Interviewer: The target is a Knr4/Smi1-like domain-containing protein from Pseudomonadota.

Its sequence is: MWWKSNRIRKQSYLASRRSSAAGNSVVEPIAERPREIAMEYHFTEGQLNGPADISAVDGLSTNLGVALPESYVDFLKRHDGGEGFIGDNYIIFWKAEELADFNREYEVETYAPGIVLFASNGGGEGYGFDTEYSTMPIVRIPFIGMDRKYVISVARDLPDLFVQLADRDE

The starting minibinder is: LGVPLEHLSRSERYRRGDLVYFIIDKRYKPEVAKFIKENEGDDEAIAAELAKYEAMVEAEVAQ

Predicted complex (target, then binder):
Amino acid sequence: MWWKSNRIRKQSYLASRRSSAAGNSVVEPIAERPREIAMEYHFTEGQLNGPADISAVDGLSTNLGVALPESYVDFLKRHDGGEGFIGDNYIIFWKAEELADFNREYEVETYAPGIVLFASNGGGEGYGFDTEYSTMPIVRIPFIGMDRKYVISVARDLPDLFVQLADRDE
Amino acid sequence: LGVPLEHLSRSERYRRGDLVYFIIDKRYKPEVAKFIKENEGDDEAIAAELAKYEAMVEAEVAQ
Repeated sequence: MWWKSNRIRKQSYLASRRSSAAGNSVVEPIAERPREIAMEYHFTEGQLNGPADISAVDGLSTNLGVALPESYVDFLKRHDGGEGFIGDNYIIFWKAEELADFNREYEVETYAPGIVLFASNGGGEGYGFDTEYSTMPIVRIPFIGMDRKYVISVARDLPDLFVQLADRDE
Repeated sequence: LGVPLEHLSRSERYRRGDLVYFIIDKRYKPEVAKFIKENEGDDEAIAAELAKYEAMVEAEVAQ
């Protein structure tokens, strides 16, 4: 895939490898915690924001024209975006108030109908829900040359996204 | 803005990437879409052409 070779993402990866060489991070997992809390344990070397404004969350489905999965809406209630690593994969979660604007500005409904983007990897790809399926699986797609034919399946839902990114290099 | 990549923090570098690709999309979408369509299946040619836009926009943003 031509967008996976982009120069900016490679430079960012090399820089992050250097900065994490001396890192030491320990989190004791609590086996009985809900899947949503377990998601935060996978997130390293970054920051998840505080909760989204209730008005931004409540208006999200109207502004997007589709209701997003409850697990993602609940995530926004805890963290209005943020950025950091899940495993070796960088992710930038957009704020609730930014989702409609980003999807409009990228013209997602025109070029990849049914995809609703919610995050980026900082390297020219977005993560989105594929709303053509009732389960709304998470996919990855390039911003440049955006088209459904370049969709890459990533995860079944948001908790699974954290697991998948923690376990593999995308 | 106005800082070379080597002086940016790690998160700033990833955010720089988002900005660069957003600018490419807003500024050059018709040209890039045409190039991609005309070179479909030639991932190396598409990557090389995009690298030119990336370098140009990155240099502008670093000013």

Designer: All structures and binding effects here are predicted from modelled interfaces, not measured.

Interviewer: For the first round, rate the binder mutations p.Leu5Tyr/p.Lys29Gln/p.Glu31Lys: do they help, hurt, or make no difference?

Designer: They hurt predicted binding badly. In the starting binder, Leu5 rests against target Gln11 and Lys29 against target Tyr111, while Glu31 has no stable partner. The variant cannot be placed reliably on the target, so its contacts offer no explanation.

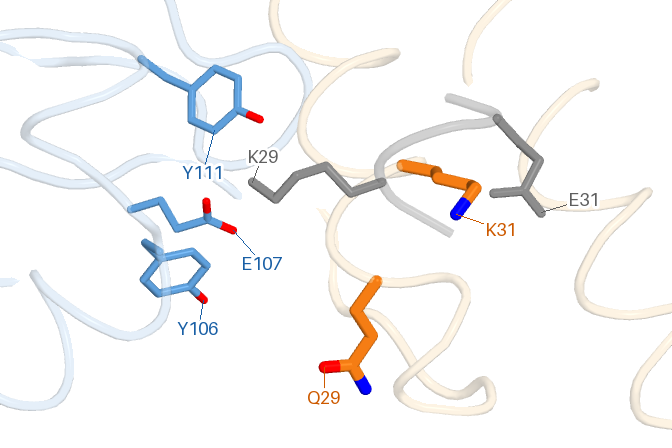
Mutations p.Lys29Gln/p.Glu31Lys laid onto the earlier pose, with old side chains gray, new ones orange, and target Tyr106, Glu107 and Tyr111 blue. Throughout, dashed lines are the polar contacts of just the one model drawn; the description keeps to bonds found in a majority of the models.

Interviewer: Does p.Ser11Ala/p.Glu58Gln weaken or strengthen the starting design's binding?

Designer: It weakens it greatly in the prediction. Binder Ser11 only grazes target Glu83 and Tyr90, whereas alanine settles against Tyr90. Binder Glu58 brushes target Arg7 and Ile8, but glutamine finds no lasting contact. The binder shifts, gaining some contacts while losing others with target Asn6, Ser12 and Ser16.

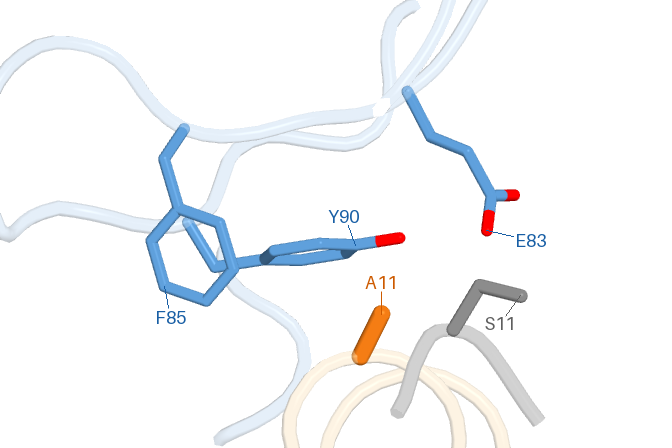
Mutation p.Ser11Ala beside target Glu83, Phe85 and Tyr90.

Interviewer: Would p.Ser11Ala alone be likely to compromise the binder's hold?

Designer: Yes, the predicted hold loosens, though less than with the pair. Alanine skims target Glu83 and Tyr90 just as serine does. Losing a hydroxyl near an acidic residue may matter, but the contacts show no clear cause.

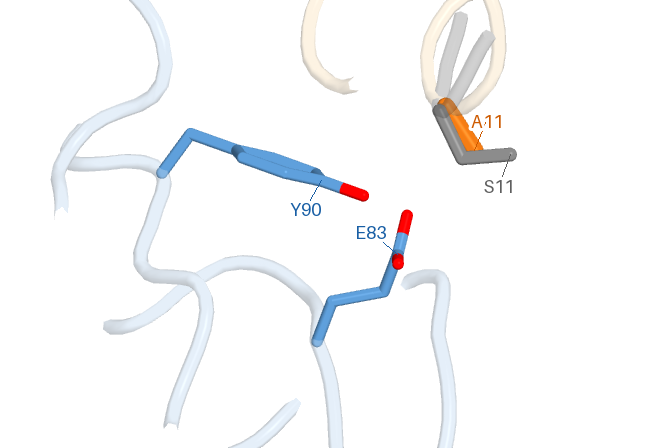
Mutation p.Ser11Ala with target Glu83 and Tyr90.

Interviewer: And does the p.Glu58Gln variant lose affinity?

Designer: Yes, predicted affinity falls. The faint contact with target Arg7 and Ile8 disappears, and the binder moves, parting its Tyr14 from target Ser12 and its Tyr21 from target Asn6. I infer that a negative charge near target Arg7 helps position the binder.

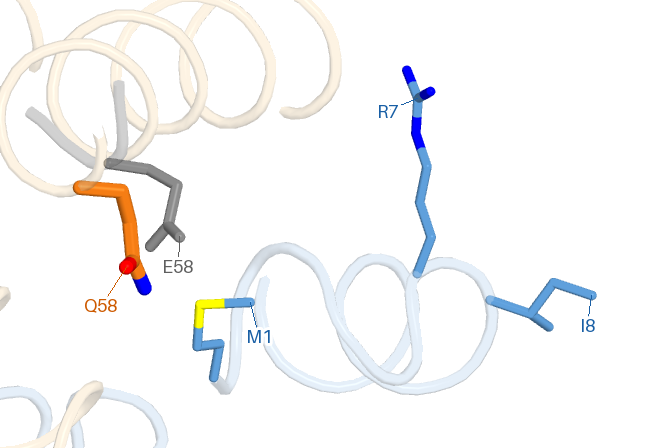
Mutation p.Glu58Gln with target Met1, Arg7 and Ile8.

Interviewer: Relative to the running best, still the starting design, is p.Glu40Phe tighter or looser?

Designer: Far looser, as modelled. Glu40, in the loop between the binder's helices, forms a salt bridge with target Lys149. Phenylalanine cannot pair charges that way, a plausible cause, although the variant has no dependable pose to inspect.

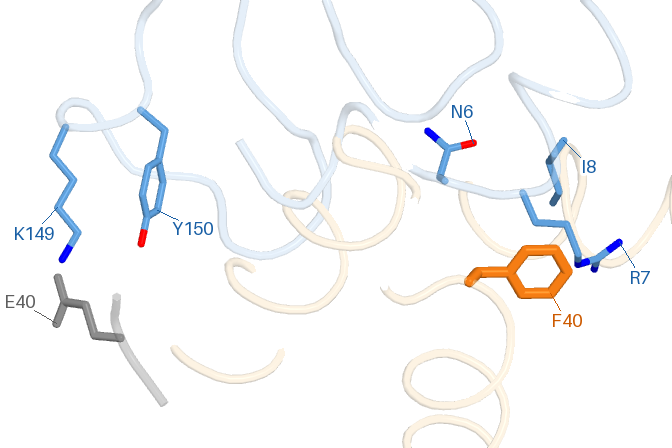
Mutation p.Glu40Phe laid onto the earlier pose, with target residues including Lys149 and Tyr150.

Interviewer: Imagine a binder differing from the running best only by p.Leu5Arg/p.Ile46Arg. How would its affinity compare?

Designer: It is expected to be lower. Binder Leu5 lies against target Gln11, and Ile46, on the second helix, against target Trp2. Neither arginine keeps the contact, and the pose changes. Charged side chains may replace these hydrophobic ones poorly, but their effects cannot be separated.

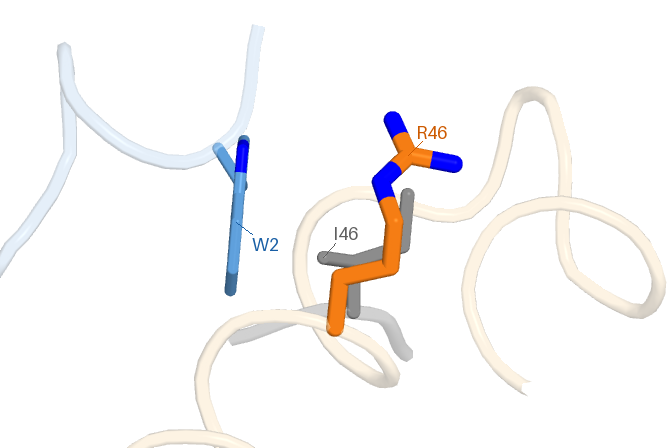
Mutation p.Ile46Arg with target Trp2.

Interviewer: How do you rate p.Gly17Ala/p.Asp25Phe: helpful, harmful or neutral?

Designer: Harmful to predicted binding. Both sit on the binder's first helix. Ala17 meets target Ile8, which glycine hardly reaches, and Phe25 keeps aspartate's contact with target Tyr106 while adding Ile144. The added contacts don't explain the loss, and the starting design stays.

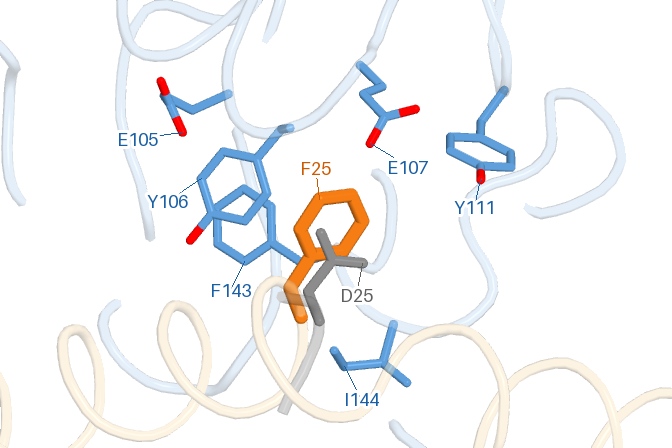
Mutation p.Asp25Phe with target residues including Tyr106 and Ile144.

Interviewer: Does p.Leu5Trp/p.Asp25Ala/p.Lys29Arg weaken or strengthen binding?

Designer: It strengthens predicted binding and becomes the running best. In the binder's opening loop, Trp5 keeps leucine's contact with target Gln11, adds a hydrogen bond to it, and reaches Ile8. Binder Ala25 still touches target Tyr106. Binder Arg29 stays against target Tyr111, adding a salt bridge to Glu107 and a hydrogen bond to the Tyr106 backbone.

Removing an acid and supplying arginine's broad charged group may suit this acidic patch, but no mutation earns the credit alone.

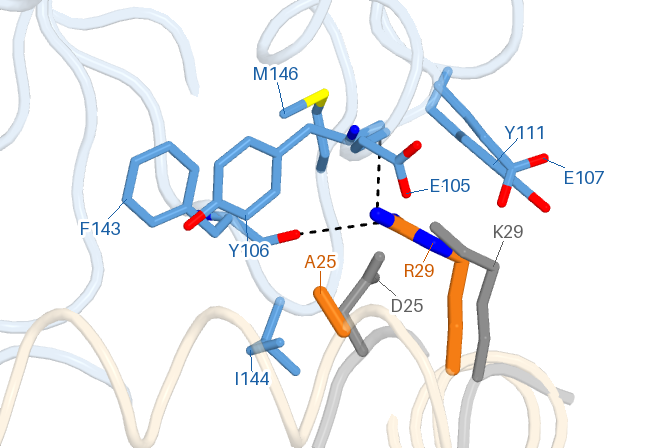
Mutations p.Asp25Ala/p.Lys29Arg with target residues including Tyr106, Glu107 and Tyr111.

Interviewer: Would adding p.Arg10Met/p.Arg15Lys be likely to compromise that hold?

Designer: Yes, the modelled hold weakens. Binder Met10 lies against target Glu45, Phe85 and Tyr90. It avoids arginine's closeness to the like-charged target Arg18, but gives up the salt bridge to Glu45. Binder Lys15 keeps the bridge to target Glu83 without arginine's packing. Either loss could outweigh the hydrogen bonds gained elsewhere.

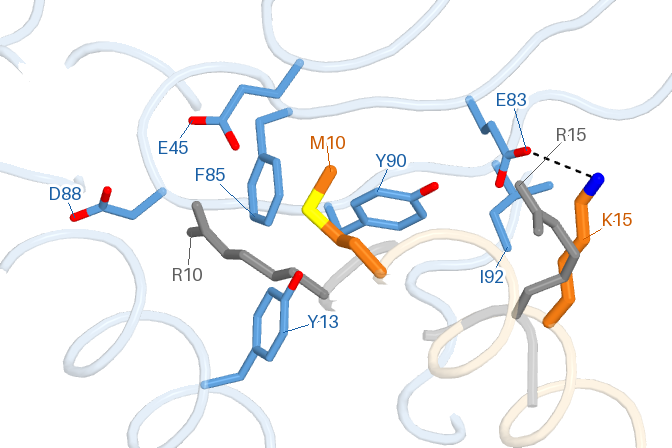
Mutations p.Arg10Met/p.Arg15Lys with target residues including Glu45, Glu83, Phe85 and Tyr90.

Interviewer: Does the p.Ala25Phe/p.Arg29Gln variant lose affinity?

Designer: No, predicted affinity is roughly preserved. Binder Gln29 retains target Tyr111 but loses arginine's salt bridge and backbone hydrogen bond. Binder Phe25 spreads beyond target Tyr106 to Glu107, Tyr111 and Ile144. Broader packing may offset the lost polar bonds. The running best keeps Ala25 and Arg29.

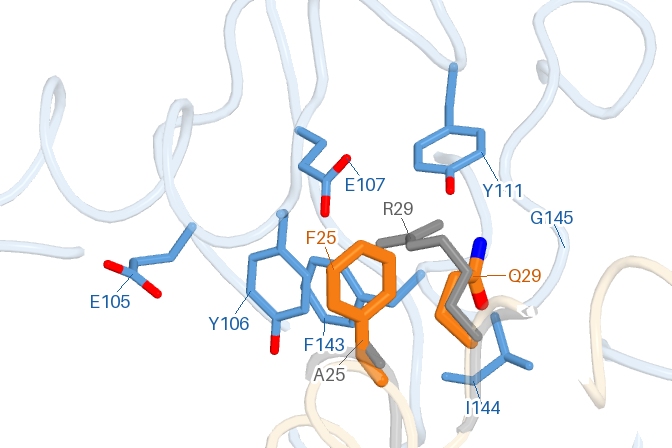
Mutations p.Ala25Phe/p.Arg29Gln with target residues including Tyr106, Glu107, Tyr111 and Ile144.

Interviewer: Against the running best, is p.Gly17Met a tighter or a looser binder?

Designer: Tighter in the prediction, so it is carried forward. Glycine scarcely reaches target Ile8 and Gly122, while methionine nestles against Ile8, which binder Tyr14 now also contacts. A long, flexible hydrophobic side chain probably fills spare room. Alanine reaches the same residue in an earlier, losing round, but it is shorter and comes with another mutation.

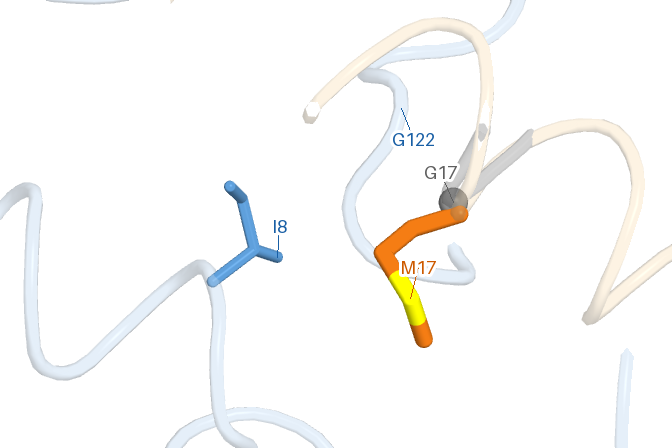
Mutation p.Gly17Met with target Ile8 and Gly122.

Interviewer: Suppose the only further change is p.Ala33Ser/p.Lys37Glu. How would affinity compare?

Designer: Computed affinity is comparable, and neither mutation is kept. Neither original residue, late in the binder's first helix, engages the target steadily. Ser33 only brushes target Gly145, and binder Glu37 has no partner, so the interface changes little.

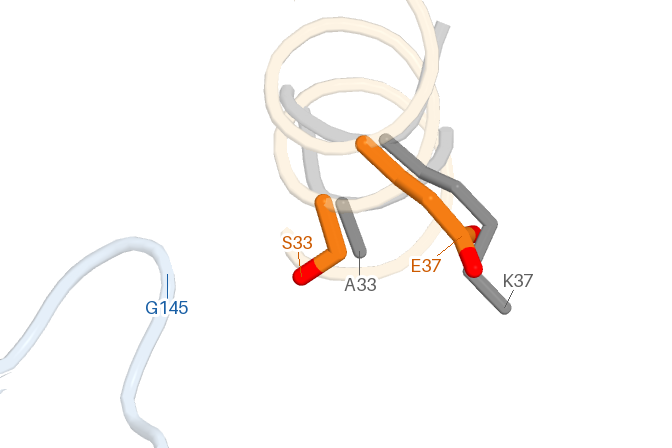
Mutations p.Ala33Ser/p.Lys37Glu with target Gly145.

Interviewer: Rate p.Ser11Arg: does it help, hurt, or come out neutral?

Designer: Neutral, as predicted, so it is not adopted in this round. By now binder Ser11 hydrogen-bonds to the backbone of target Glu45 and touches Tyr90. Arginine exchanges those for contact with target Phe85 and Glu83, including a salt bridge to the latter. It looks like an even trade.

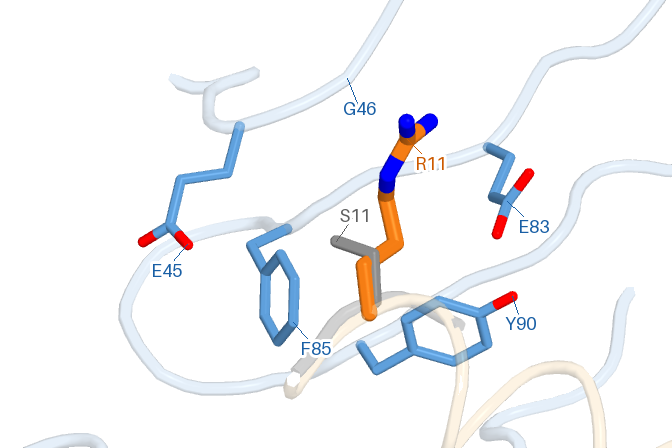
Mutation p.Ser11Arg with target Glu45, Gly46, Glu83, Phe85 and Tyr90.

Interviewer: Does p.Ser11Arg/p.Ala33Arg weaken or strengthen binding?

Designer: It strengthens modelled binding, and both mutations join the running best. Binder Arg11 makes the same trade as before. Arg33 spans a gap that alanine cannot, lying against target Tyr111 and Gly145 and hydrogen-bonding to the Met146 backbone. Since Arg11 alone is neutral, binder Arg33 appears to supply the gain, at least in its company.

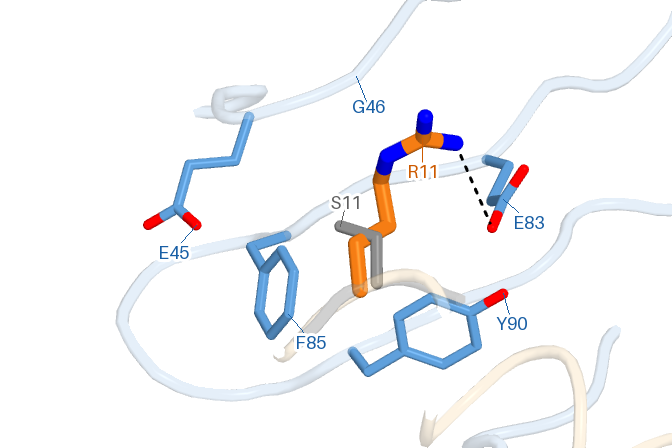
Mutation p.Ser11Arg among target Glu45, Gly46, Glu83, Phe85 and Tyr90.

Interviewer: Would p.Arg15Leu be likely to compromise the hold?

Designer: Unlikely; the predicted hold stays about the same. Leucine loses the salt bridge to target Glu83 but still touches that residue and adds Tyr90 and Ile92. Hydrophobic contact seems able to stand in for charge pairing here. The binder keeps Arg15.

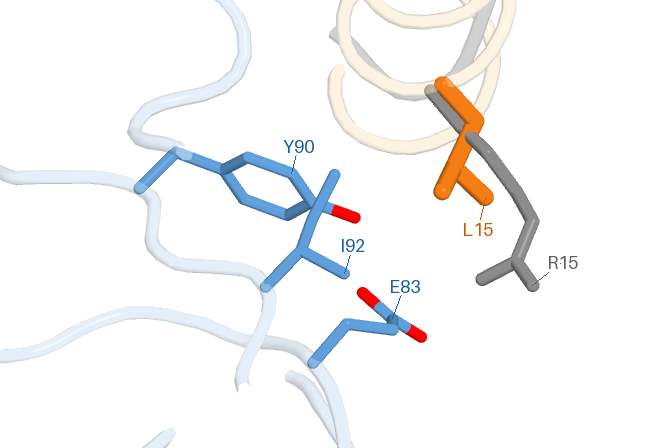
Mutation p.Arg15Leu with target Glu83, Tyr90 and Ile92.

Interviewer: Does the p.Tyr14Phe variant lose affinity?

Designer: No, computed affinity holds about level. Removing the hydroxyl costs a hydrogen bond to target Ser12, but the ring still sits among target Ile8, Ser12, Phe85, Tyr90 and Gly122. That suggests the ring matters more than the hydroxyl. Binder Tyr14 stays.

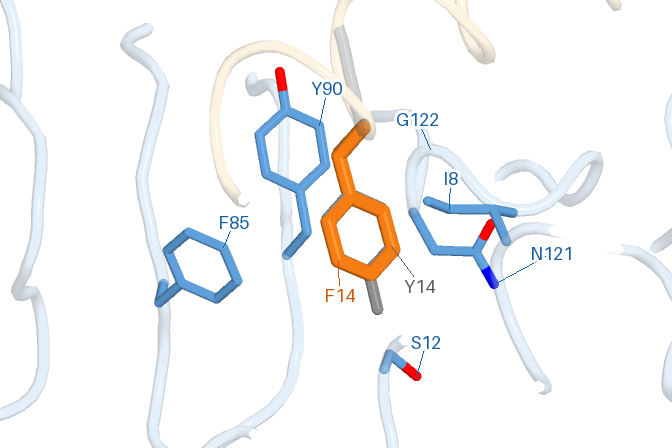
Mutation p.Tyr14Phe with target residues including Ile8, Ser12, Phe85 and Tyr90.

Interviewer: Relative to the running best, is p.Trp5Glu/p.Glu54Ile tighter or looser?

Designer: Neither; expected affinity is similar, and the pair is not kept. Binder Glu5 gives up tryptophan's contacts with target Arg7 and Ile8. On the binder's second helix, Ile54 settles against target Asn6, which glutamate only skims. One may compensate for the other, or both may matter little.

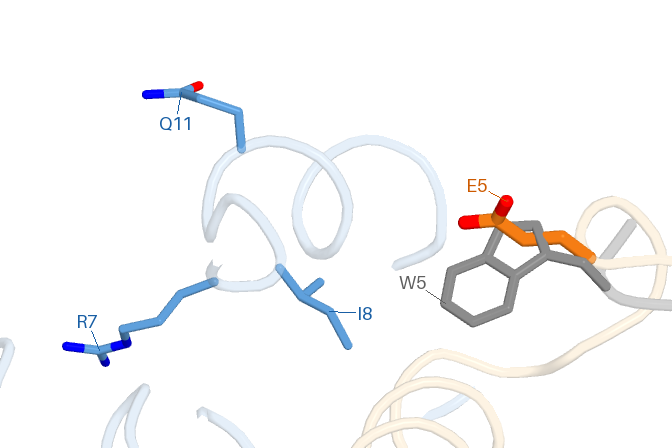
Mutation p.Trp5Glu with target Arg7, Ile8 and Gln11.

Interviewer: Imagine the running best with only p.Trp5Phe. How would its affinity compare?

Designer: It is predicted to be roughly unchanged. Tryptophan lies against target Arg7 and Ile8, and phenylalanine against Arg7 and Gln11. Either ring seems to find enough surface from this loop, and binder Trp5 remains.

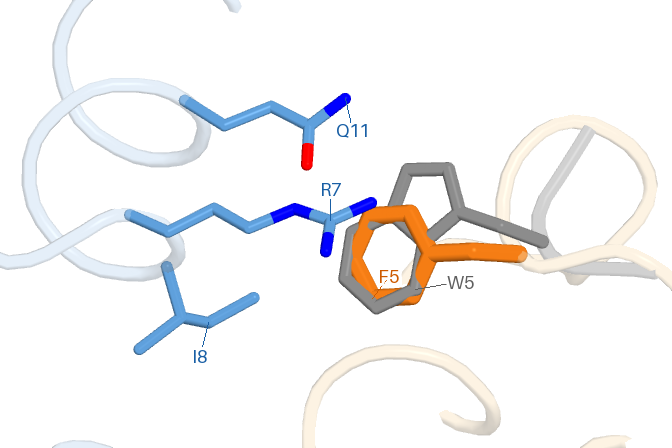
Mutation p.Trp5Phe with target Arg7, Ile8 and Gln11.

Interviewer: Which design is best overall?

Designer: The one carrying p.Leu5Trp/p.Ser11Arg/p.Gly17Met/p.Asp25Ala/p.Lys29Arg/p.Ala33Arg. It is predicted to bind far better than the start, with a confidently modelled interface.

Its sequence is: LGVPWEHLSRRERYRRMDLVYFIIAKRYRPEVRKFIKENEGDDEAIAAELAKYEAMVEAEVAQ

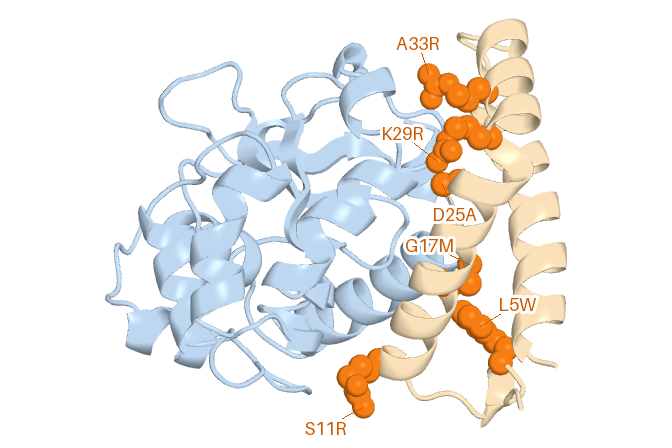
The whole final complex, with the target pale blue, the binder pale orange, and side chains that differ from the start as orange spheres.

Interviewer: What does this target want from a binder?

Designer: The predictions favor a hydrophobic, aromatic face bordered by matching charges. On the binder's first helix, that means a ring at position 14 against target Phe85 and Tyr90, and methionine at 17 against target Ile8. Binder Tyr21 meets target Asn6 and Ile144, and binder Phe22 meets target Phe102 and Tyr106, though neither is varied. Binder Ile36, Ile46 and Leu50 gather around target Trp2.

Around that face, binder Arg10, Arg11 and Arg15 pair with the acidic patch of target Glu45, Glu83 and Asp88, while binder Lys26 and Arg29 pair with target Glu105 and Glu107. A long arginine at binder position 33 extends the interface to target Met146. Acids are favored at binder positions 40 and 58, opposite target Lys149 and Arg7.

Interviewer: And what should a design avoid?

Designer: The predictions argue against removing either of those acids, and against alanine at binder position 11. They also disfavor, as pairs, arginines at 5 and 46, methionine at 10 with lysine at 15, and alanine at 17 with phenylalanine at 25. They tolerate phenylalanine at 5 or 14 and leucine at 15, which suggests that some polar bonds can be spared where good packing remains.